A helical minibinder against a Bacteroidota Rieske domain-containing protein

This site on a Rieske domain-containing protein from Bacteroidota posed a problem of mixed chemistry. Its strands and loops placed aromatic rings and leucines among acidic and polar groups, so a binder had to cover greasy surface without stranding groups that need water or a hydrogen bond.

Target sequence: MKRLSIVMVLCSCFTTCRTPYDDIPIRDVNFTISINATNLIHTGGYEYFTGGISGIVIYRFDISTFYAYDRACPYDWADGGCVSVVELTLYDSLCGSSFNILNGYPYSGSKAEHPLRQYQTRLIDDYTLQVYN

Starting binder, 78 residues: QEEDLDDLEEILDAIQKRLDALERIVAKILKRARNDKDKNDNSRRIAEIARKILKALATMNSILHQVKEAIKEARKQQ

Modelled complex:
Amino acid sequence: MKRLSIVMVLCSCFTTCRTPYDDIPIRDVNFTISINATNLIHTGGYEYFTGGISGIVIYRFDISTFYAYDRACPYDWADGGCVSVVELTLYDSLCGSSFNILNGYPYSGSKAEHPLRQYQTRLIDDYTLQVYN
Amino acid sequence: QEEDLDDLEEILDAIQKRLDALERIVAKILKRARNDKDKNDNSRRIAEIARKILKALATMNSILHQVKEAIKEARKQQ
């Protein structure tokens, strides 16, 4: 029993699936929001939405600039890791990774080595934002 | 050469540290300008400049990450 268990543990260690750079599943995203009903009416405002893999966060940097990301942390999304806005960062409290909100790349010291998944944004008009991939 | 790539990575890490420090300073400047109860032209100009600097720093940061990925690829081909 002990010898067989050791062999099975060793075999499990050798059966590694090398995950690709983007191991977060791809899901189609295409929705619109009414800016006036959200914190996105103000520059520096942010809002969380359902969608994507682990939810979507949208941040308004200036009058015409929005950044939208999947909240799935590239390091531990499968274990429930997700990012939240902390000033100009997106922070995952489960693994301690932090990301630049303006480009989605992890800061030094993060366990994540890949950027957040970013969605495209488009103002349909002054009050309606489309979020898509 | 492995030695040249190590030297390049050391330089890129030093640049990264200085970019992160500058970003923190400019982010504090932006936060103060946004929280200023005096709605004057100086506070609005400071915030506008700070936002432009932060966008430029984010672009430089993303380029730095892309160069680091290119170094990883170059090492695999050696």
């Amino acid at each position: 029993m002990k010898r067989l268990s050791i062999v099975m543990v060793l075999c499990s260690c050798f059966t590694t699936c090398r995950t690709p750079y983007d191991d977060i599943p791809i899901r189609d995203v295409n929705f619109t929001i009414s800016i006036n009903a959200t914190n996105l009416i103000h520059t520096g405002g942010y809002e969380y939405f359902t969608g994507g893999i682990s939810g979507i966060v949208i941040y308004r940097f200036d009058i015409s600039t929005f950044y939208a990301y999947d909240r799935a942390c590239p390091y531990d999304w499968a274990d429930g890791g997700c990012v939240s806005v902390v000033e100009l960062t997106l922070y995952d409290s489960l693994c301690g990774s932090s990301f630049n909100i303006l480009n989605g790349y992890p800061y030094s010291g993060s366990k994540a080595e890949h950027p957040l998944r970013q969605y495209q944004t488009r103002l349909i008009d002054d009050y309606t934002l489309q979020v898509y991939n | 050469q492995e030695e040249d790539l190590d030297d390049l990575e050391e330089i890129l890490d030093a640049i990264q540290k200085r970019l992160d420090a500058l970003e923190r300073i400019v982010a504090k400047i932006l936060k103060r300008a946004r929280n200023d109860k005096d709605k004057n032209d100086n506070s609005r100009r400071i915030a506008e400049i700070a936002r432009k600097i932060l966008k430029a720093l984010a672009t430089m940061n993303s380029i730095l990450h892309q160069v680091k990925e290119a170094i990883k690829e170059a090492r695999k081909q050696q």

At the start, the binder's first helix set Glu23 against target Tyr107, Lys31 against target Glu87 and Arg34 against the backbone of target Phe61. Its second helix ran from the target's Phe61 past Leu102 and Asn103 to Tyr105 and Pro106.

All structures and outcomes were computed, so they describe predicted interface quality, untested by experiment. Each step mutated the running best, which was replaced only when a variant improved on it.

Step 1. With alanine 58 changed to serine, the binder's predicted affinity for the target fell. This second-helix alanine rested against target Leu102 and hydrogen-bonded through its backbone to target Asn103. Serine kept both contacts, but binder Lys55 lost its salt bridge to target Asp62. A hydroxyl may have been costly to bury beside leucine, and the mutation was dropped.

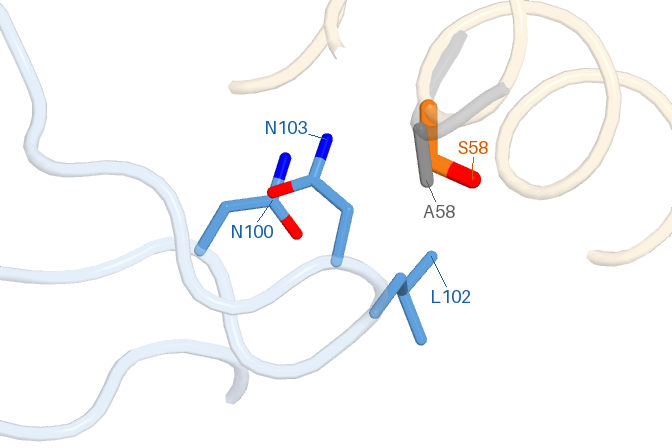
Alanine 58 (gray, old) to serine (orange, new), with target Asn100, Leu102 and Asn103 (blue) and the old binder laid onto the new pose. Here and below, any dashes link polar atoms that lie close in one sampled model; only those that persist from model to model count as bonds in the text.

Step 2. The variant with lysine 55 to valine and histidine 65 to tyrosine was predicted to be a worse binder than the running best. Valine still touched target Phe61 but gave up lysine's polar links to target Asp62 and Thr65. Tyrosine reached farther, to target Glu113, His114 and Pro115, while losing histidine's hydrogen bond to the target Pro106 backbone. Either second-helix mutation could have been responsible.

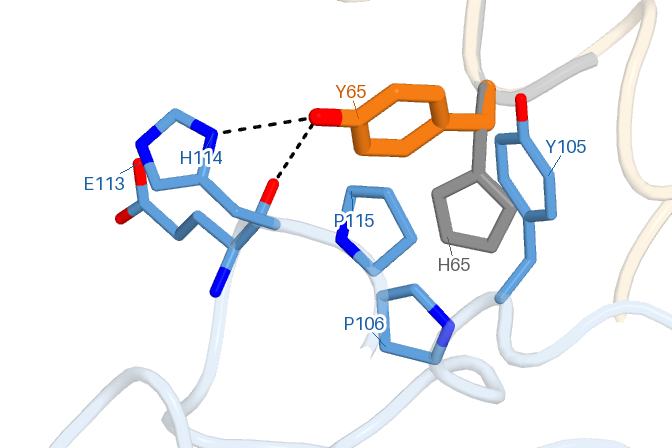
Histidine 65 to tyrosine, with target Tyr105, Pro106, Glu113, His114 and Pro115, the old binder overlaid on the new pose.

Step 3. Given serine 62 to alanine and glutamine 66 to glutamate, modelled binding rose. Both second-helix positions faced target Tyr105: alanine preserved the packing there, and glutamate settled against a ring that glutamine had only grazed. Binder His65 also gained a hydrogen bond to the target Glu113 backbone, although binder Lys55 lost its salt bridge. The credit could not be divided here, and both mutations were carried forward.

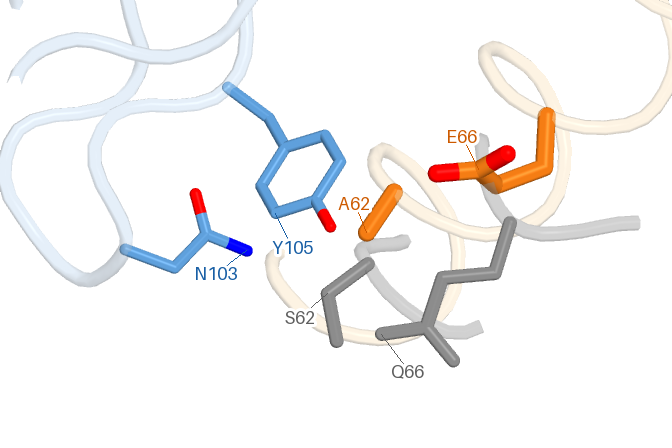
Serine 62 to alanine and glutamine 66 to glutamate, with target Asn103 and Tyr105.

Step 4. With alanine 62 returned to serine, the binder was expected to underperform the running best. Serine still met target Tyr105, and binder Lys55 recovered its salt bridge, but binder His65 lost its packing against target Pro106 and its bond to the target Glu113 backbone. Because binder Glu66 remained, this reversal isolated a benefit of alanine, whose methyl group probably suited the aromatic ring better. Alanine stayed.

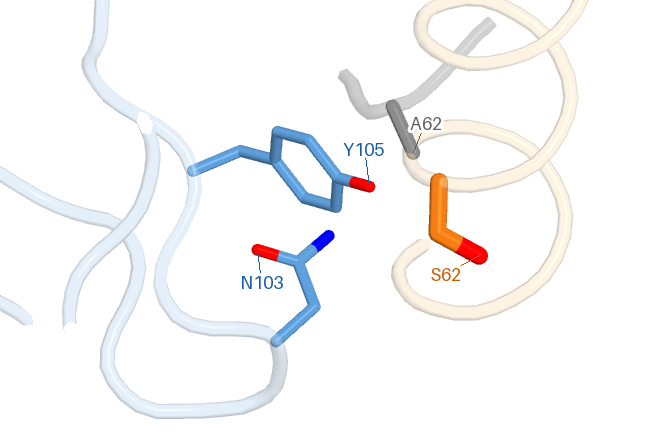
Alanine 62 to serine, with target Asn103 and Tyr105.

Step 5. Arginine 18 to glutamate, together with histidine 65 to tyrosine, was expected to weaken the complex. Position 18, on the first helix, made no lasting target contact in either form. Tyrosine kept histidine's contacts and added target His114 and Pro115. Its place at the interface made it the likelier cause, though the contacts did not explain the loss.

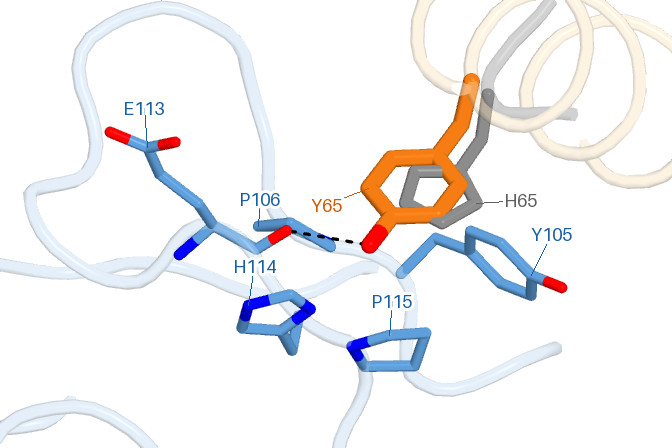
Histidine 65 to tyrosine, with target Tyr105, Pro106, Glu113, His114 and Pro115, the old binder overlaid on the new pose.

Step 6. For glutamate 69 to methionine, the computed result was a gain in binding over the running best. This second-helix glutamate had sat close to target Glu113, putting negative charges side by side. Methionine lay against the same residue, plausibly replacing repulsion with contact from a flexible, neutral chain. It was carried forward alongside Ala62 and Glu66.

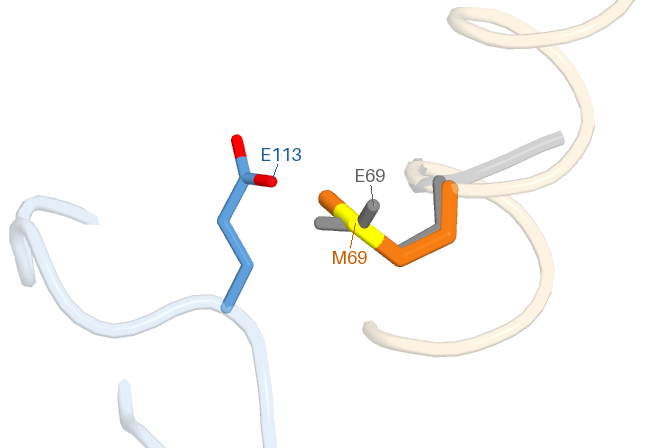
Glutamate 69 to methionine, with target Glu113.

Step 7. With isoleucine 25 to glutamate and alanine 58 to serine, predicted affinity fell. Position 25, on the first helix, did not engage the target, and serine retained alanine's contacts with target Leu102 and Asn103. The result echoed the first step and again suggested a poorly accommodated hydroxyl, although losing isoleucine might also have disturbed the binder's own packing.

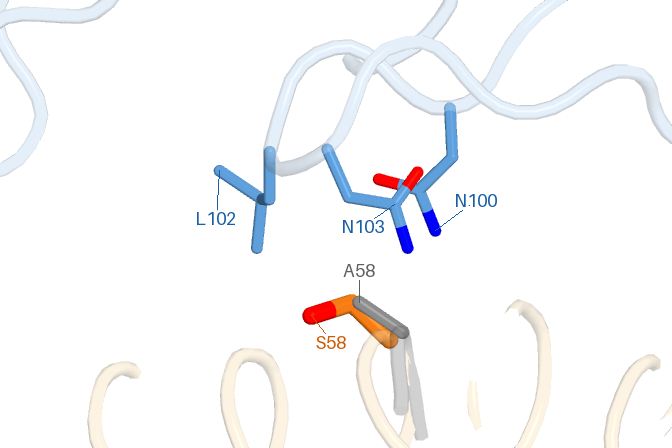
Alanine 58 to serine, with target Asn100, Leu102 and Asn103.

Step 8. The arginine 18 to glutamate variant was predicted to be about as good a binder as the running best. Neither side chain held a target contact, which probably explained why reversing the charge mattered so little. This strengthened the suspicion that tyrosine had caused the loss in step 5. Arginine was retained.

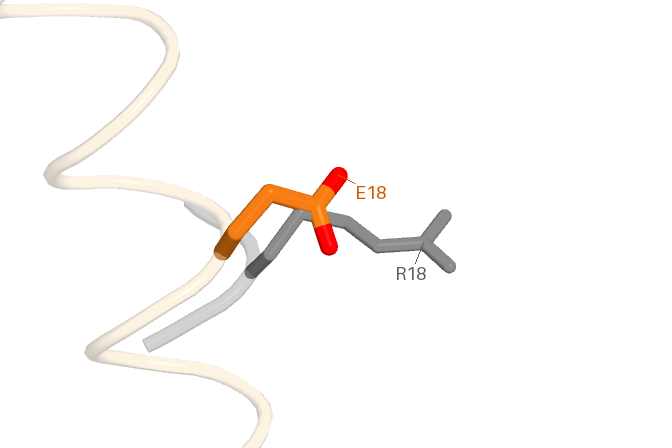
Arginine 18 to glutamate, with no target residue close enough to draw.

Step 9. Given alanine 58 to isoleucine and lysine 72 to tyrosine, modelled binding dropped sharply. The variant could not be placed reliably on the target, so its contacts were unknown. Branched isoleucine may have crowded the space beside target Leu102 and Asn103, while tyrosine could not reproduce the salt bridge from second-helix Lys72 to target Glu113. The two effects were not separated.

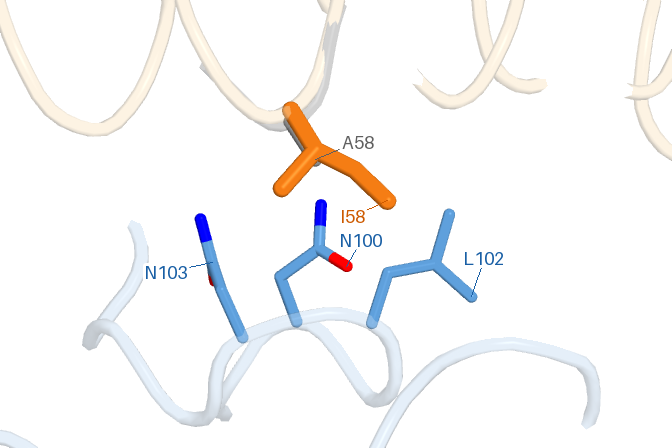
Alanine 58 to isoleucine, with target Asn100, Leu102 and Asn103, the variant laid onto the earlier design's pose.

Step 10. With arginine 34 changed to glutamate, the binder was expected to track the running best closely. This first-helix arginine had leaned on target Thr43 and hydrogen-bonded to the target's Tyr59 and Phe61 backbone, whereas glutamate only brushed Thr43. Binder Arg51 picked up a bond to that same backbone, which may have compensated. The mutation was not kept.

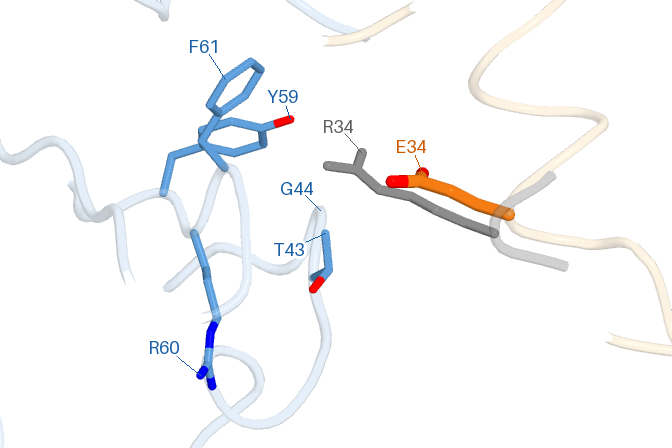
Arginine 34 to glutamate, with target Thr43, Gly44, Tyr59, Arg60 and Phe61.

Step 11. Isoleucine 11 to serine, paired with arginine 18 to glutamate, was expected to leave the strength of the complex essentially unchanged. Both first-helix positions lacked persistent target contacts before and after, so there was apparently little at the interface for them to alter.

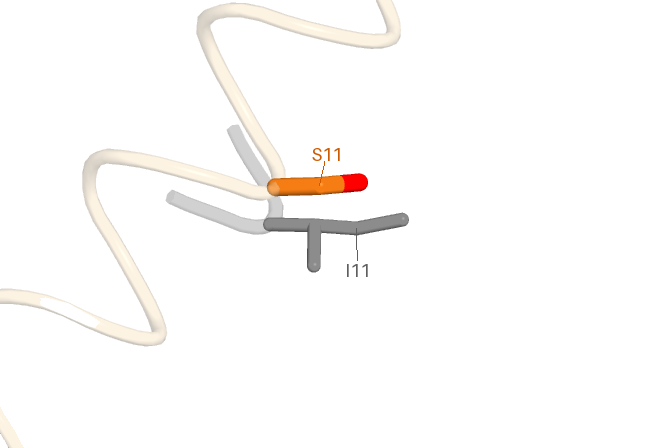
Isoleucine 11 to serine, with no target residue near enough to show.

Step 12. For histidine 65 to tyrosine alone, the computed result was a loss of binding relative to the running best. Histidine had nestled against target Tyr105, Pro106 and Glu113, bonding to the Glu113 backbone. Tyrosine lost touch with Tyr105 and bonded to the backbone of target Ala112 instead. Every variant carrying it had fared worse, even with broader contacts, suggesting that the smaller ring fitted this loop better.

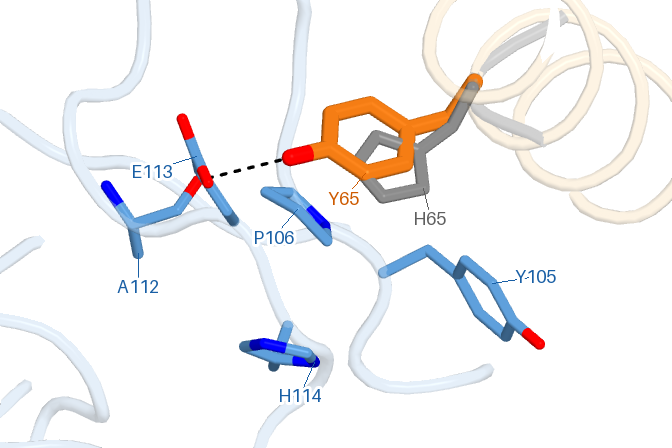
Histidine 65 to tyrosine, with target Tyr105, Pro106, Ala112, Glu113 and His114.

Step 13. With glutamate 10 to arginine and lysine 55 to valine, predicted affinity stayed about where it was. Position 10, on the first helix, had no regular target partner. Valine lost lysine's hydrogen bond to target Tyr67 but still met target Phe61, so nonpolar contact seemed sufficient here. That also hinted that tyrosine 65 had been the greater liability in step 2, albeit in a different background.

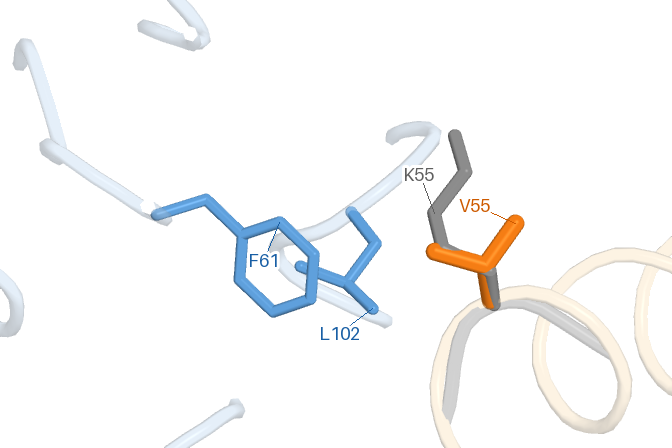
Lysine 55 to valine, with target Phe61 and Leu102, the old binder overlaid on the new pose.

Step 14. The variant with arginine 18 to glutamate and glutamate 73 to histidine was predicted to bind about as well as the running best. Position 73 lay near the end of the second helix and, like position 18, formed no stable target contact with either side chain.

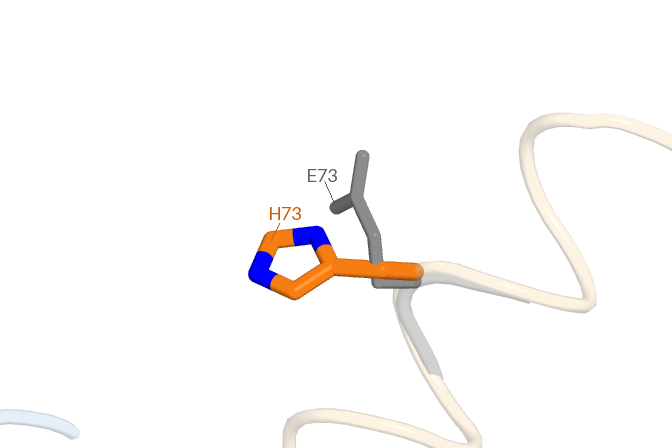
Glutamate 73 to histidine, with no target residue close enough to draw.

Step 15. Given glutamate 73 to histidine alone, modelled binding stayed roughly level. Again neither residue engaged the target. With step 8, this argued that the preceding pair had been individually neutral and had not merely cancelled each other.

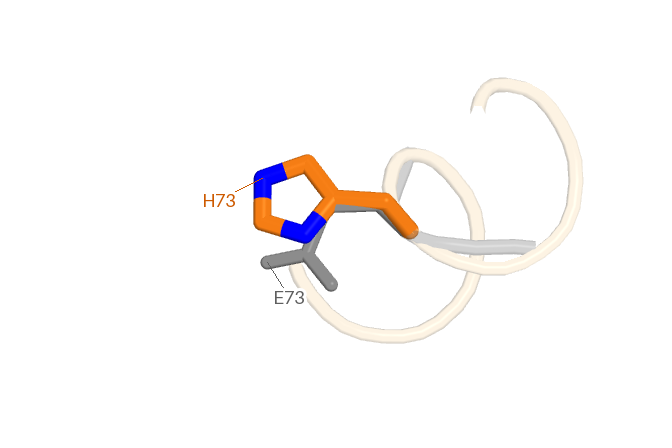
Glutamate 73 to histidine, the old binder overlaid on the new pose, with no target residue near enough to show.

Step 16. With glutamate 66 to methionine and lysine 68 to threonine included, the binder was expected to stay close to the running best. Methionine preserved the packing against target Tyr105 without glutamate's hydrogen bond, and threonine gave up only a glancing contact with target Ser108. Covering the ring therefore seemed to matter more at position 66 than carrying a charge. Neither mutation was adopted.

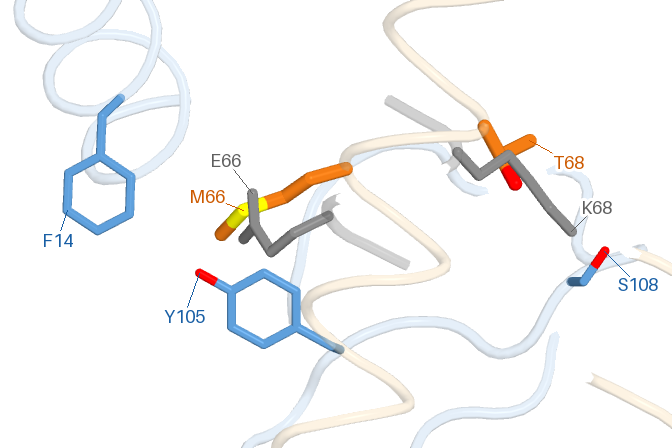
Glutamate 66 to methionine and lysine 68 to threonine, with target Phe14, Tyr105 and Ser108.

Step 17. Arginine 51 to alanine, together with lysine 55 to tyrosine, was expected to weaken the complex. On the second helix, alanine kept contact with target Phe61 but no longer reached target Asp62. Tyrosine left Phe61 and only skimmed target Tyr67 and Leu102, while binder Arg34 lost its bond to target Tyr59. Thinner coverage around Phe61 was a plausible cause, though neither mutation was tested alone.

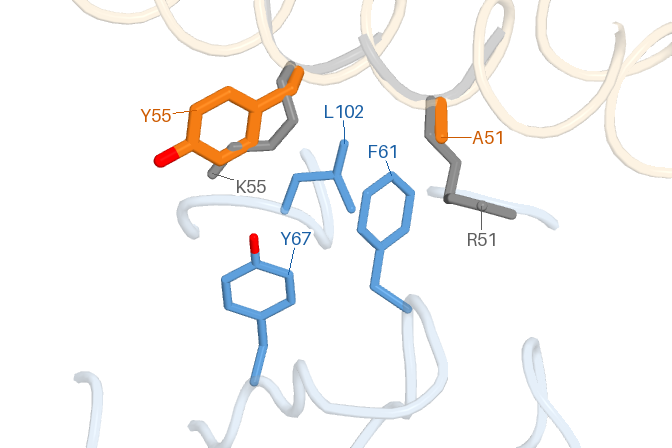
Lysine 55 to tyrosine and arginine 51 to alanine, with target Phe61, Tyr67 and Leu102, the old binder overlaid on the new pose.

Step 18. For glutamate 10 to arginine, the computed binding result was near parity with the running best. Neither residue made a lasting target contact. This supported reading valine 55 in step 13 as tolerated in its own right, and the running best stood.

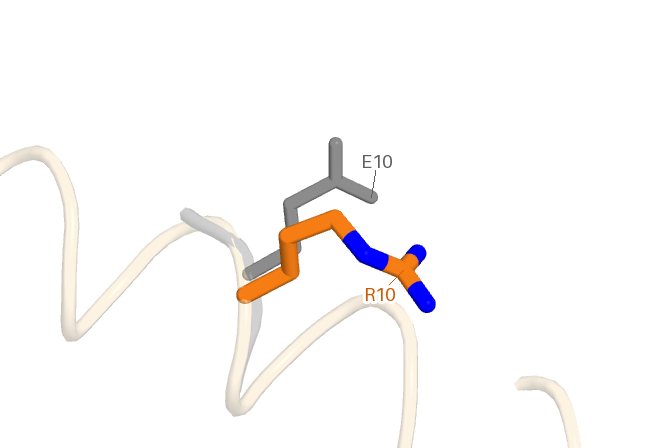
Glutamate 10 to arginine, the old binder overlaid on the new pose, with no target residue close enough to draw.

The overall best was the design from step 6, carrying serine 62 to alanine, glutamine 66 to glutamate and glutamate 69 to methionine. It was predicted to bind far better than the start, with a confidently modelled interface.

Final sequence: QEEDLDDLEEILDAIQKRLDALERIVAKILKRARNDKDKNDNSRRIAEIARKILKALATMNAILHEVKMAIKEARKQQ

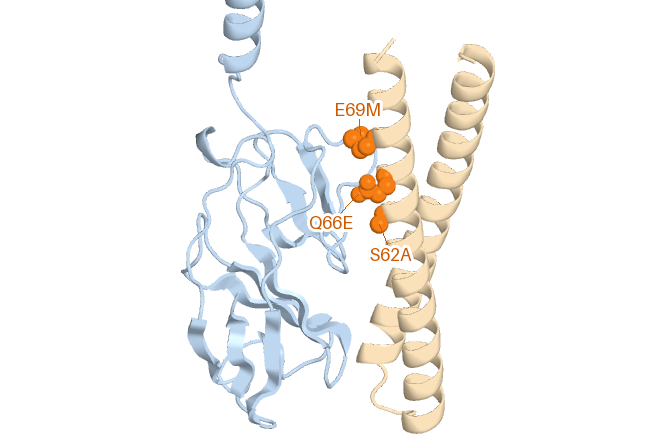
The whole final complex, with the target pale blue, the binder pale orange and side chains that differ from the start as orange spheres.

The predictions favored a second helix fitted closely to the target's loops. That meant small, nonpolar alanines at binder position 58, against target Leu102, and at 62, against target Tyr105. Histidine suited position 65, where it spanned target Tyr105, Pro106 and Glu113, while either glutamate or methionine at 66 could cover Tyr105. Beside target Glu113, neutral methionine was preferred to glutamate at 69, and binder Lys72 supplied a salt bridge whose separate value was untested.

Binder Arg51 and Lys55 covered target Phe61, with valine an acceptable substitute at 55. Binder Glu23 met target Tyr107, and binder Ala27 and Leu54 met target Leu88, but these were never varied. Binder Arg34 was replaceable despite its hydrogen bonds, and the mutations at 10, 11, 18 and 73 made little difference.

The predictions argued against serine at binder positions 58 or 62, tyrosine at 65 and a negative charge at 69. They also disfavored isoleucine 58 combined with tyrosine 72, strongly, and alanine 51 combined with tyrosine 55. Overall, they favored side chains matched to the local space and charge over those that simply touched more of the target.